# Redesigning a minibinder against an ArsR family transcriptional regulator from Clostridiaceae

Target sequence: MEIKADCFKALGDDTRLKILRMLSDGKKCACDIQENFQLKQPTISHHMKILQQTGLVLVEKRGRWMFYGLNNERLQELQQFIDTELINNNQFDYILSDEDCDGTRKKQI

Starting minibinder: SEEDERLDRFFEGVERDNPALYRPFADADGEYDDEGVRILKAQGLSAEEAAEEAARKYGLSPEQYEDIKRLLEEAYRDYDERVNQ

Backbone model:
């Protein structure tokens, strides 16, 4: 999945993680989010655009207000990647050196 | 956080010193403002050039520069799509 790295980069920020956690119990507008961070509006909007651009957050327009919610399908895709490619991966298609990076032989079990 | 305080100072400085660059990032209900991009393009600036100048002036981290550049590139693309209909 070609955009997984961008999603993980977006998750690699404490403020964005807190925002995503806030959205876990329902959609929220930007003002609700801003009240919790003591940050200026363009900084909050910057974070929301990053989350939206990577697909982690969906936007719904209600009149002139924008409401943000989690993209559960996208989060499930990331969860599935971790589960199948990292934790439970039975495929090995990489080359392993017989030596450690300093030229010594790797330890045998 | 220090990174967020840096972003606050960046947006303050850009709002003061380069209103055309500020407008794409202003809170416009998730939509980019056409006038800022129009002015930047009339000055002959690509999204990358405009973002690079601002990032150096206000001291963004490399990651923050990439985020700002990417968002400005999106604003340029949206503008081009609207005016080329």
């Amino acid at each position: 999945m070609e955009i997984k790295a961008d999603c993980f980069k977006a998750l690699g920020d404490d403020t964005r993680l807190k925002i995503l956690r806030m959205l876990s119990d329902g959609k929220k507008c930007a003002c609700d989010i801003q009240e919790n961070f003591q940050l200026k509006q363009p900084t909050i909007s910057h974070h929301m655009k990053i989350l939206q651009q990577t697909g982690l957050v969906l936007v719904e327009k209600r009149g002139r207000w924008m409401f943000y919610g989690l993209n559960n399908e996208r989060l499930q895709e990331l969860q599935q990647f971790i589960d199948t490619e990292l934790i439970n991966n039975n495929q090995f298609d990489y080359i392993l050196s017989d030596e450690d990076c300093d030229g010594t032989r790797k330890k045998q079990i | 956080s220090e990174e967020d305080e840096r972003l606050d100072r960046f947006f303050e400085g850009v709002e003061r010193d380069n209103p055309a660059l500020y407008r794409p990032f202003a809170d416009a209900d998730g939509e980019y403002d056409d006038e800022g991009v129009r002015i930047l393009k009339a000055q002959g600036l690509s999204a990358e050039e405009a973002a690079e100048e601002a990032a150096r002036k206000y001291g963004l981290s490399p990651e923050q520069y990439e985020d700002i550049k990417r968002l400005l590139e999106e604003a340029y693309r949206d503008y081009d799509e609207r005016v080329n209909q």

All structures and binding effects here are model predictions, and experiments might show otherwise.

## Round 1: p.Asp29Thr and p.Arg70Glu

The binder's loop residue Asp29 grazed target Arg64 and Met66, while Arg70, in helix 5, hydrogen-bonded to and packed against target Gln53. The substitutions were predicted to destabilize the complex, so the starting design remained the baseline.

The binder shifted, Thr29 only brushed the target, and Glu70 made no steady contact. Losing arginine's long reach to Gln53 may have contributed.

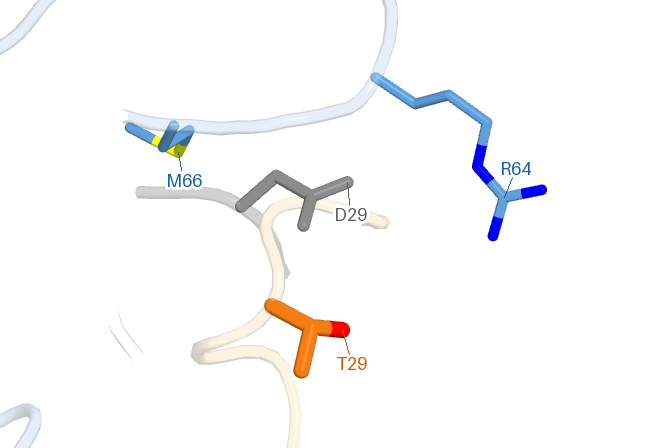
Close-up of p.Asp29Thr with target Arg64 and Met66, showing the old side chain in gray, the new in orange and target residues in blue. The close-ups each come from a single predicted structure, whose polar contacts are dashed; the text follows the consensus of the predictions, so the two can differ.

## Round 2: p.Asp4Lys and p.Asp8Leu

In binder helix 1, Asp4 hydrogen-bonded to target Thr15 and His47, and Asp8 to target Thr43 and the Lys40 backbone. The variant was expected to bind far less tightly than the baseline.

No reliable pose emerged. Neither new side chain can accept hydrogen bonds, a plausible cause.

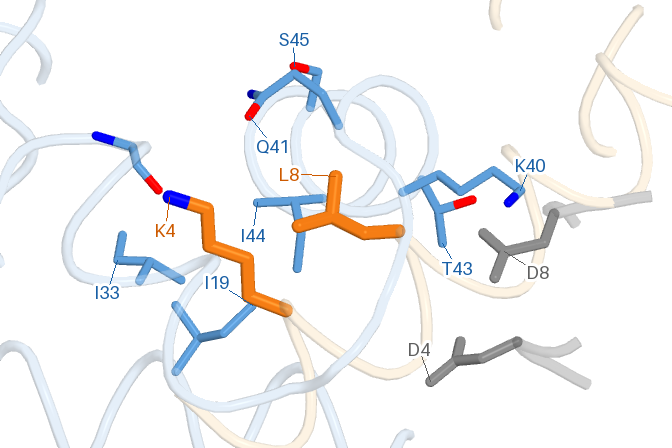
p.Asp4Lys and p.Asp8Leu overlaid on the earlier pose, with target residues including Lys40, Gln41 and Thr43.

## Round 3: p.Asp29Tyr and p.Asp67Thr

Binder Asp29 lay at the interface's edge, and Asp67, in helix 5, rested against target Ile50. In the prediction, this looked like a much worse binder.

It could not be docked with confidence, leaving the cause unclear.

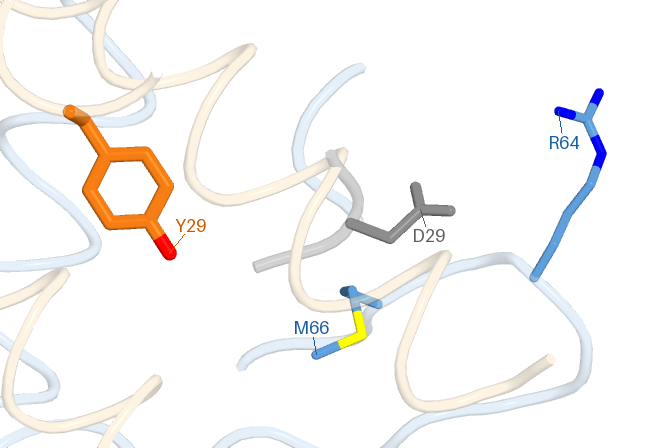
p.Asp29Tyr overlaid on the earlier pose, with target Arg64 and Met66.

## Round 4: p.Asp29Asn and p.Arg70His

These substitutions removed binder Asp29's charge near target Arg64 and shortened the side chain that reached target Gln53. With both installed, the binder was predicted to be markedly inferior.

Its placement was uncertain. Histidine may have been too short to replace arginine, though either change could have been responsible.

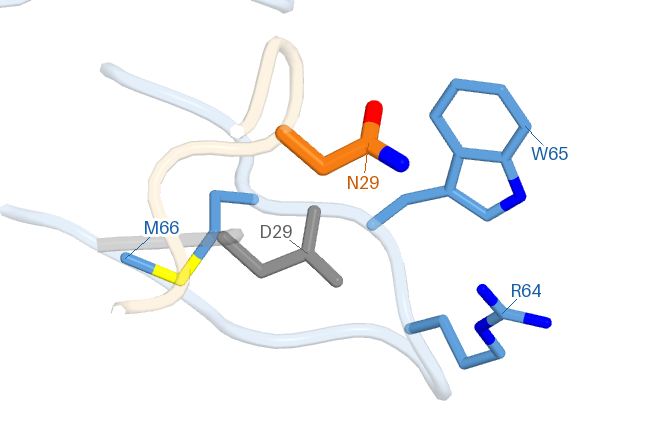
p.Asp29Asn with target Arg64, Trp65 and Met66.

## Round 5: p.Asp29Glu and p.Glu52Gln

Binder Asp29 touched the target lightly, and Glu52, in helix 4, had no steady contact. For predicted binding, the pair was strongly detrimental.

Glu29 skimmed target Lys61 and Met66, Gln52 stayed unengaged, and binder Ile68 and Leu71 lost their packing on target His46. The local contacts did not explain that distant loss.

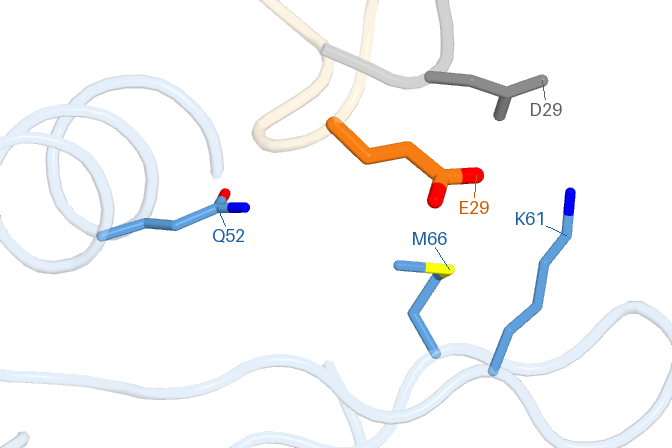
p.Asp29Glu with target Gln52, Lys61 and Met66, the old binder overlaid on the new pose.

## Round 6: p.Phe11Ile and p.Tyr22Leu

Binder Phe11, in helix 1, packed against target Pro42, Thr43 and His46, while Tyr22, in helix 2, grazed Pro42. The computed outcome was a greatly destabilized complex.

No dependable pose was found. The smaller aliphatic side chains perhaps could not cover the surface around Pro42 as the rings had.

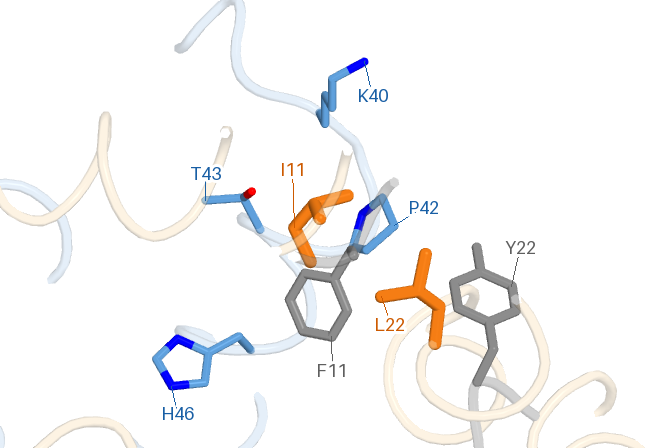
p.Phe11Ile and p.Tyr22Leu with target Lys40, Pro42, Thr43 and His46.

## Round 7: p.Ala28Phe and p.Asp29Pro

In the binder's loop, Ala28 made no steady contact and Asp29 only glancing ones. This variant was expected to bind more tightly, and it became the baseline.

Phe28 nestled against target Ala30, Ile33, Ile44, Ser45, Met48 and Tyr68. Pro29 packed on target Met48, Lys49, Gln52 and Tyr68, with a backbone hydrogen bond to Tyr68. Binder Phe25 and Ala26 also gained backbone hydrogen bonds, to target Ser45 and Gln41 respectively. The aromatic ring probably filled a largely hydrophobic pocket while proline stiffened the loop, but their contributions could not be separated.

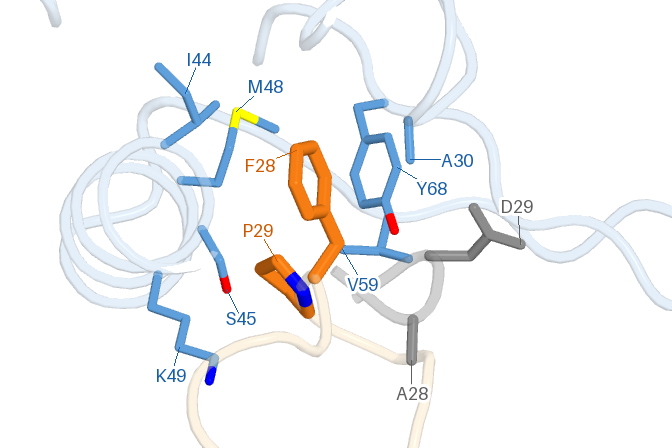
p.Ala28Phe and p.Asp29Pro with target residues including Ile44, Met48 and Tyr68, the old binder overlaid on the new pose.

## Round 8: p.Asp8Phe and p.Leu71Val

Binder Asp8 hydrogen-bonded to target Thr43 and the Lys40 backbone, and Leu71, in helix 5, packed on target Lys49. As modelled, the variant looked far worse than the baseline.

Val71 still reached Lys49, but Phe8 merely leaned on Lys40, and binder Glu12 lost its salt bridge to that lysine. Giving up the hydrogen bonds at position 8 was the likelier problem.

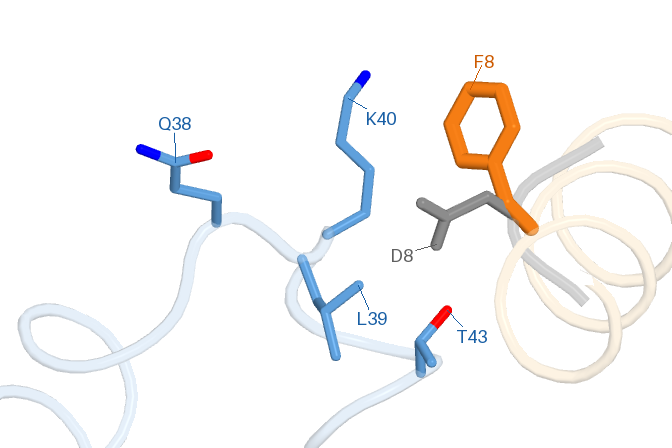
p.Asp8Phe with target Gln38, Leu39, Lys40 and Thr43.

## Round 9: p.Glu12Thr and p.Asp67Val

Binder Glu12, in helix 1, formed a salt bridge with target Lys40, and Asp67 now packed on target His46. With these substitutions, the binder was predicted to be inferior.

Both replacements barely reached those partners. Threonine and valine also branch at the beta carbon, which may have unsettled their helices.

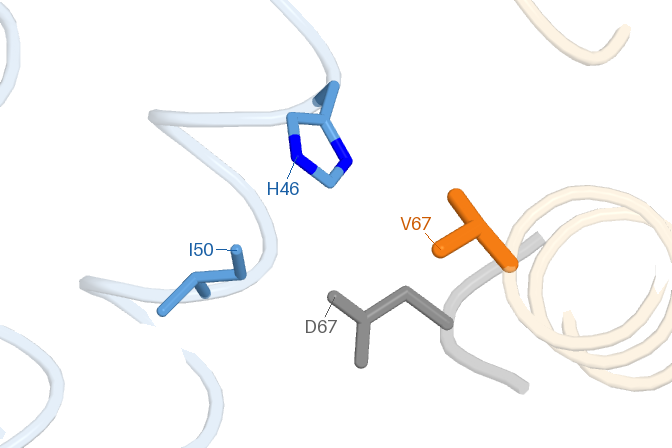
p.Asp67Val with target His46 and Ile50.

## Round 10: p.Phe28Ile and p.Leu71Glu

Binder Phe28 occupied the pocket by target Ile44 and Met48, while Leu71 lay against target Lys49. For computed binding, the changes were severely detrimental.

No confident placement resulted. Isoleucine may have underfilled the pocket, and glutamate may have suited a packing position poorly despite the nearby lysine.

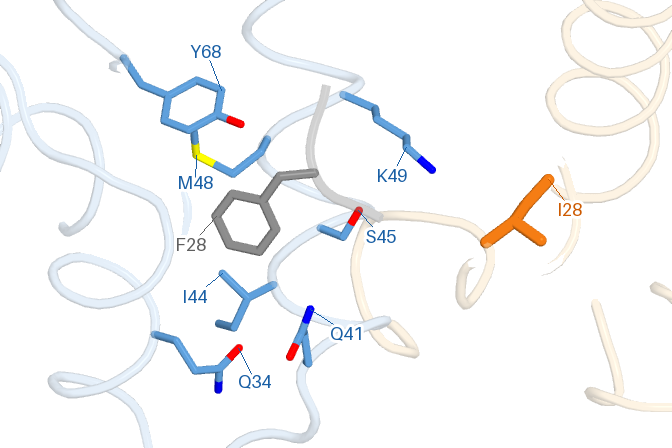
p.Phe28Ile overlaid on the earlier pose, with target residues including Ile44, Met48 and Tyr68.

## Round 11: p.Asp4Ser and p.Arg70Asn

Binder Asp4 hydrogen-bonded to target Thr15 and His47, close to the like-charged target Asp13, and Arg70 hydrogen-bonded to target Gln53. The pair was predicted to destabilize the complex substantially.

Ser4 kept both hydrogen bonds without the repulsion, but Asn70 had no steady contact. That cast suspicion on position 70, although serine also gave up packing on target Thr43.

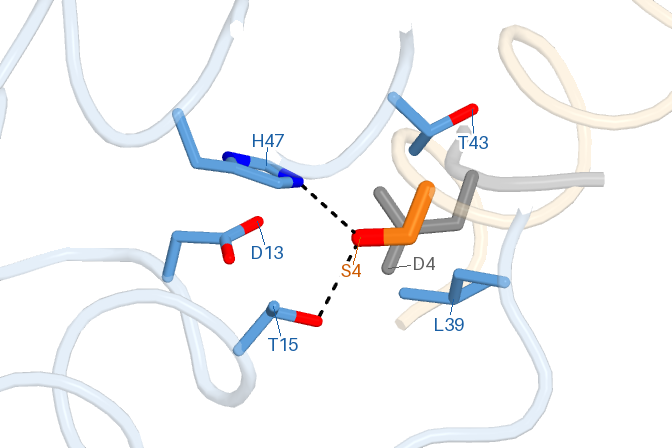
p.Asp4Ser with target Asp13, Thr15, Leu39, Thr43 and His47.

## Round 12: p.Tyr22Asp and p.Glu31Lys

Binder Tyr22 now packed on target Pro42, and loop residue Glu31 on target Met66. The variant was expected to bind much less tightly.

Its pose was unreliable. Aspartate is a poor substitute for a ring against proline, and the charge reversal near target Arg64 may also have mattered.

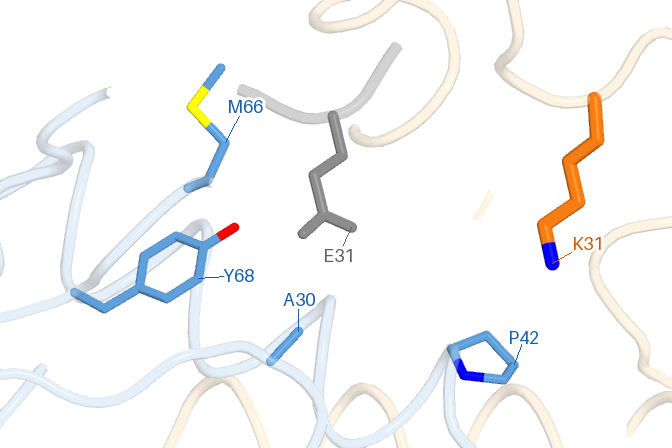
p.Glu31Lys overlaid on the earlier pose, with target Ala30, Pro42, Met66 and Tyr68.

## Round 13: p.Glu12Lys and p.Leu71Ile

Binder Glu12 paired with target Lys40, and Leu71 rested on target Lys49. In the model, the variant looked neither better nor worse, and the baseline was kept.

Lys12 lost steady contact, while Ile71 packed on both target His46 and Lys49. Either the salt bridge mattered little or the added packing offset its loss.

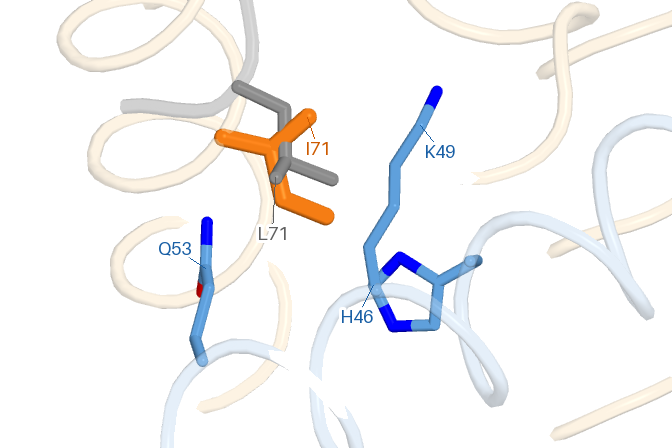
p.Leu71Ile with target His46, Lys49 and Gln53.

## Round 14: p.Asp4Glu and p.Leu7Met

Binder Asp4 bridged target Thr15 and His47, and Leu7, along the same helix, packed on target Thr43 and His46. With both changes in place, the binder was predicted to be inferior.

Glu4 preserved aspartate's contacts, including the unfavorable approach to target Asp13, but Met7 no longer touched Thr43. Leucine's branched shape may have fitted better.

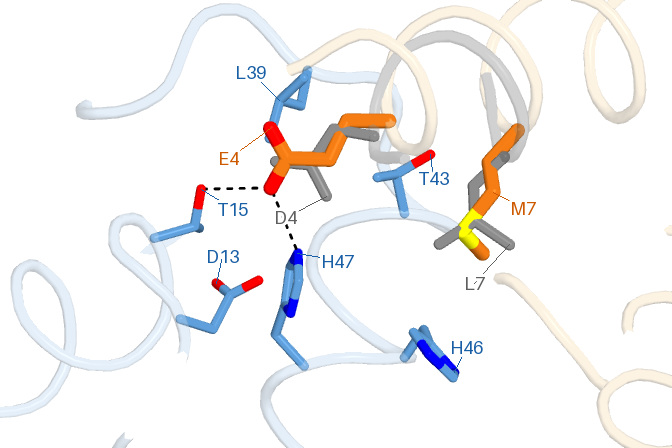
p.Asp4Glu and p.Leu7Met with target residues including Thr15, Thr43, His46 and His47.

## Round 15: p.Asp8Glu and p.Pro24Ile

Binder Asp8 packed on target Leu39 and Lys40 and hydrogen-bonded to Thr43 and the Lys40 backbone. Pro24, in helix 2, made a backbone hydrogen bond to target Lys49. For predicted binding, the pair was beneficial, and this variant became the baseline.

Both replacements kept those interactions. Binder Ala26 gained packing on target Pro42, while Glu12's salt bridge and some packing by Asp4 and Asp67 disappeared. The contacts did not clearly explain the gain, though removing proline might have eased helix 2.

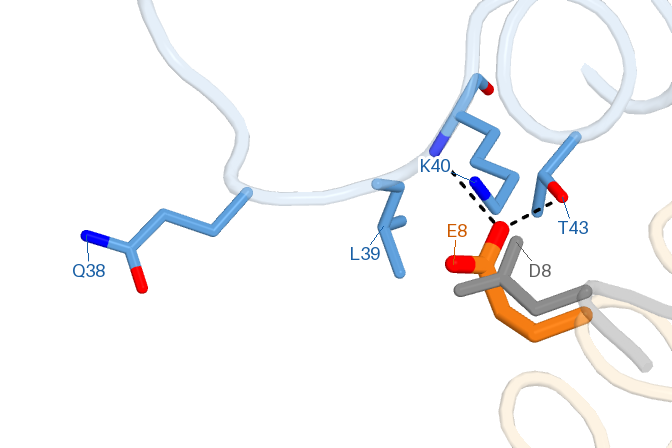
p.Asp8Glu with target Gln38, Leu39, Lys40 and Thr43.

## Round 16: p.Ile24Gln and p.Arg70Asn

Binder Ile24 held target Lys49 through its backbone, and Arg70 engaged target Gln53. The modelled outcome was a sharply destabilized complex.

Neither replacement kept steady contact. The binder shifted, and its Phe25 lost backbone hydrogen bonds to target Ser45 and Lys49. Asparagine again seemed too short for Gln53, although Gln24 may have shared the blame.

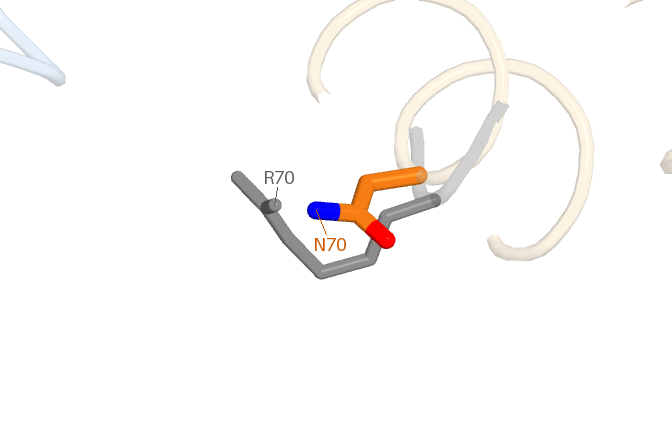
p.Arg70Asn, with the old binder overlaid on the new pose and no target residue close enough to draw.

## What this target wants from a binder

The best design came from round 15 and carried p.Asp8Glu, p.Pro24Ile, p.Ala28Phe and p.Asp29Pro. It was predicted to bind far better than the start, with a confidently modelled interface.

Final minibinder: SEEDERLERFFEGVERDNPALYRIFADFPGEYDDEGVRILKAQGLSAEEAAEEAARKYGLSPEQYEDIKRLLEEAYRDYDERVNQ

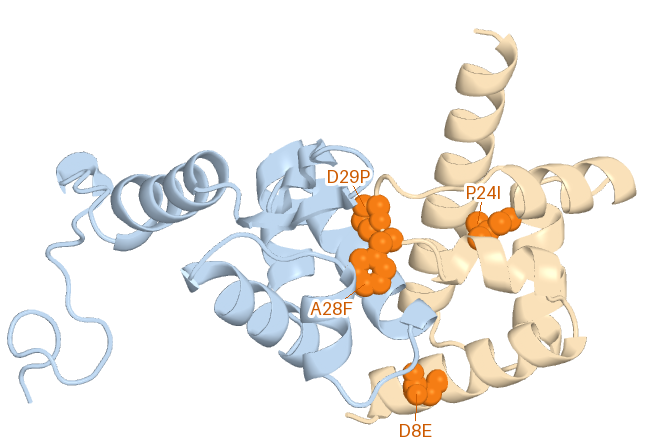
The final complex, with the target in pale blue, the binder in pale orange and side chains that differ from the start as orange spheres.

Because substitutions came in pairs, advice on single positions is inference. The predictions favored an aromatic ring at binder position 28, in the pocket lined by target Ile33, Ile44, Met48 and Tyr68, with proline beside it at 29. The backbone of binder residues 24 to 27 supported this loop through hydrogen bonds to target Gln41, Ser45 and Lys49.

In helix 1, they favored aspartate at 4 for target Thr15 and His47, and a carboxylate at 8 for target Thr43 and the Lys40 backbone. Binder Leu7, Phe11 and Tyr22 supplied packing across target Pro42, Thr43 and His46. In helix 5, they favored arginine at 70 to reach target Gln53, and leucine or perhaps isoleucine at 71 against target His46 and Lys49.

The predictions argued against hydrophobic residues at binder position 8, shorter side chains at 70, and removing the rings at 11, 22 or 28. The salt bridge from binder Glu12 to target Lys40 appeared dispensable.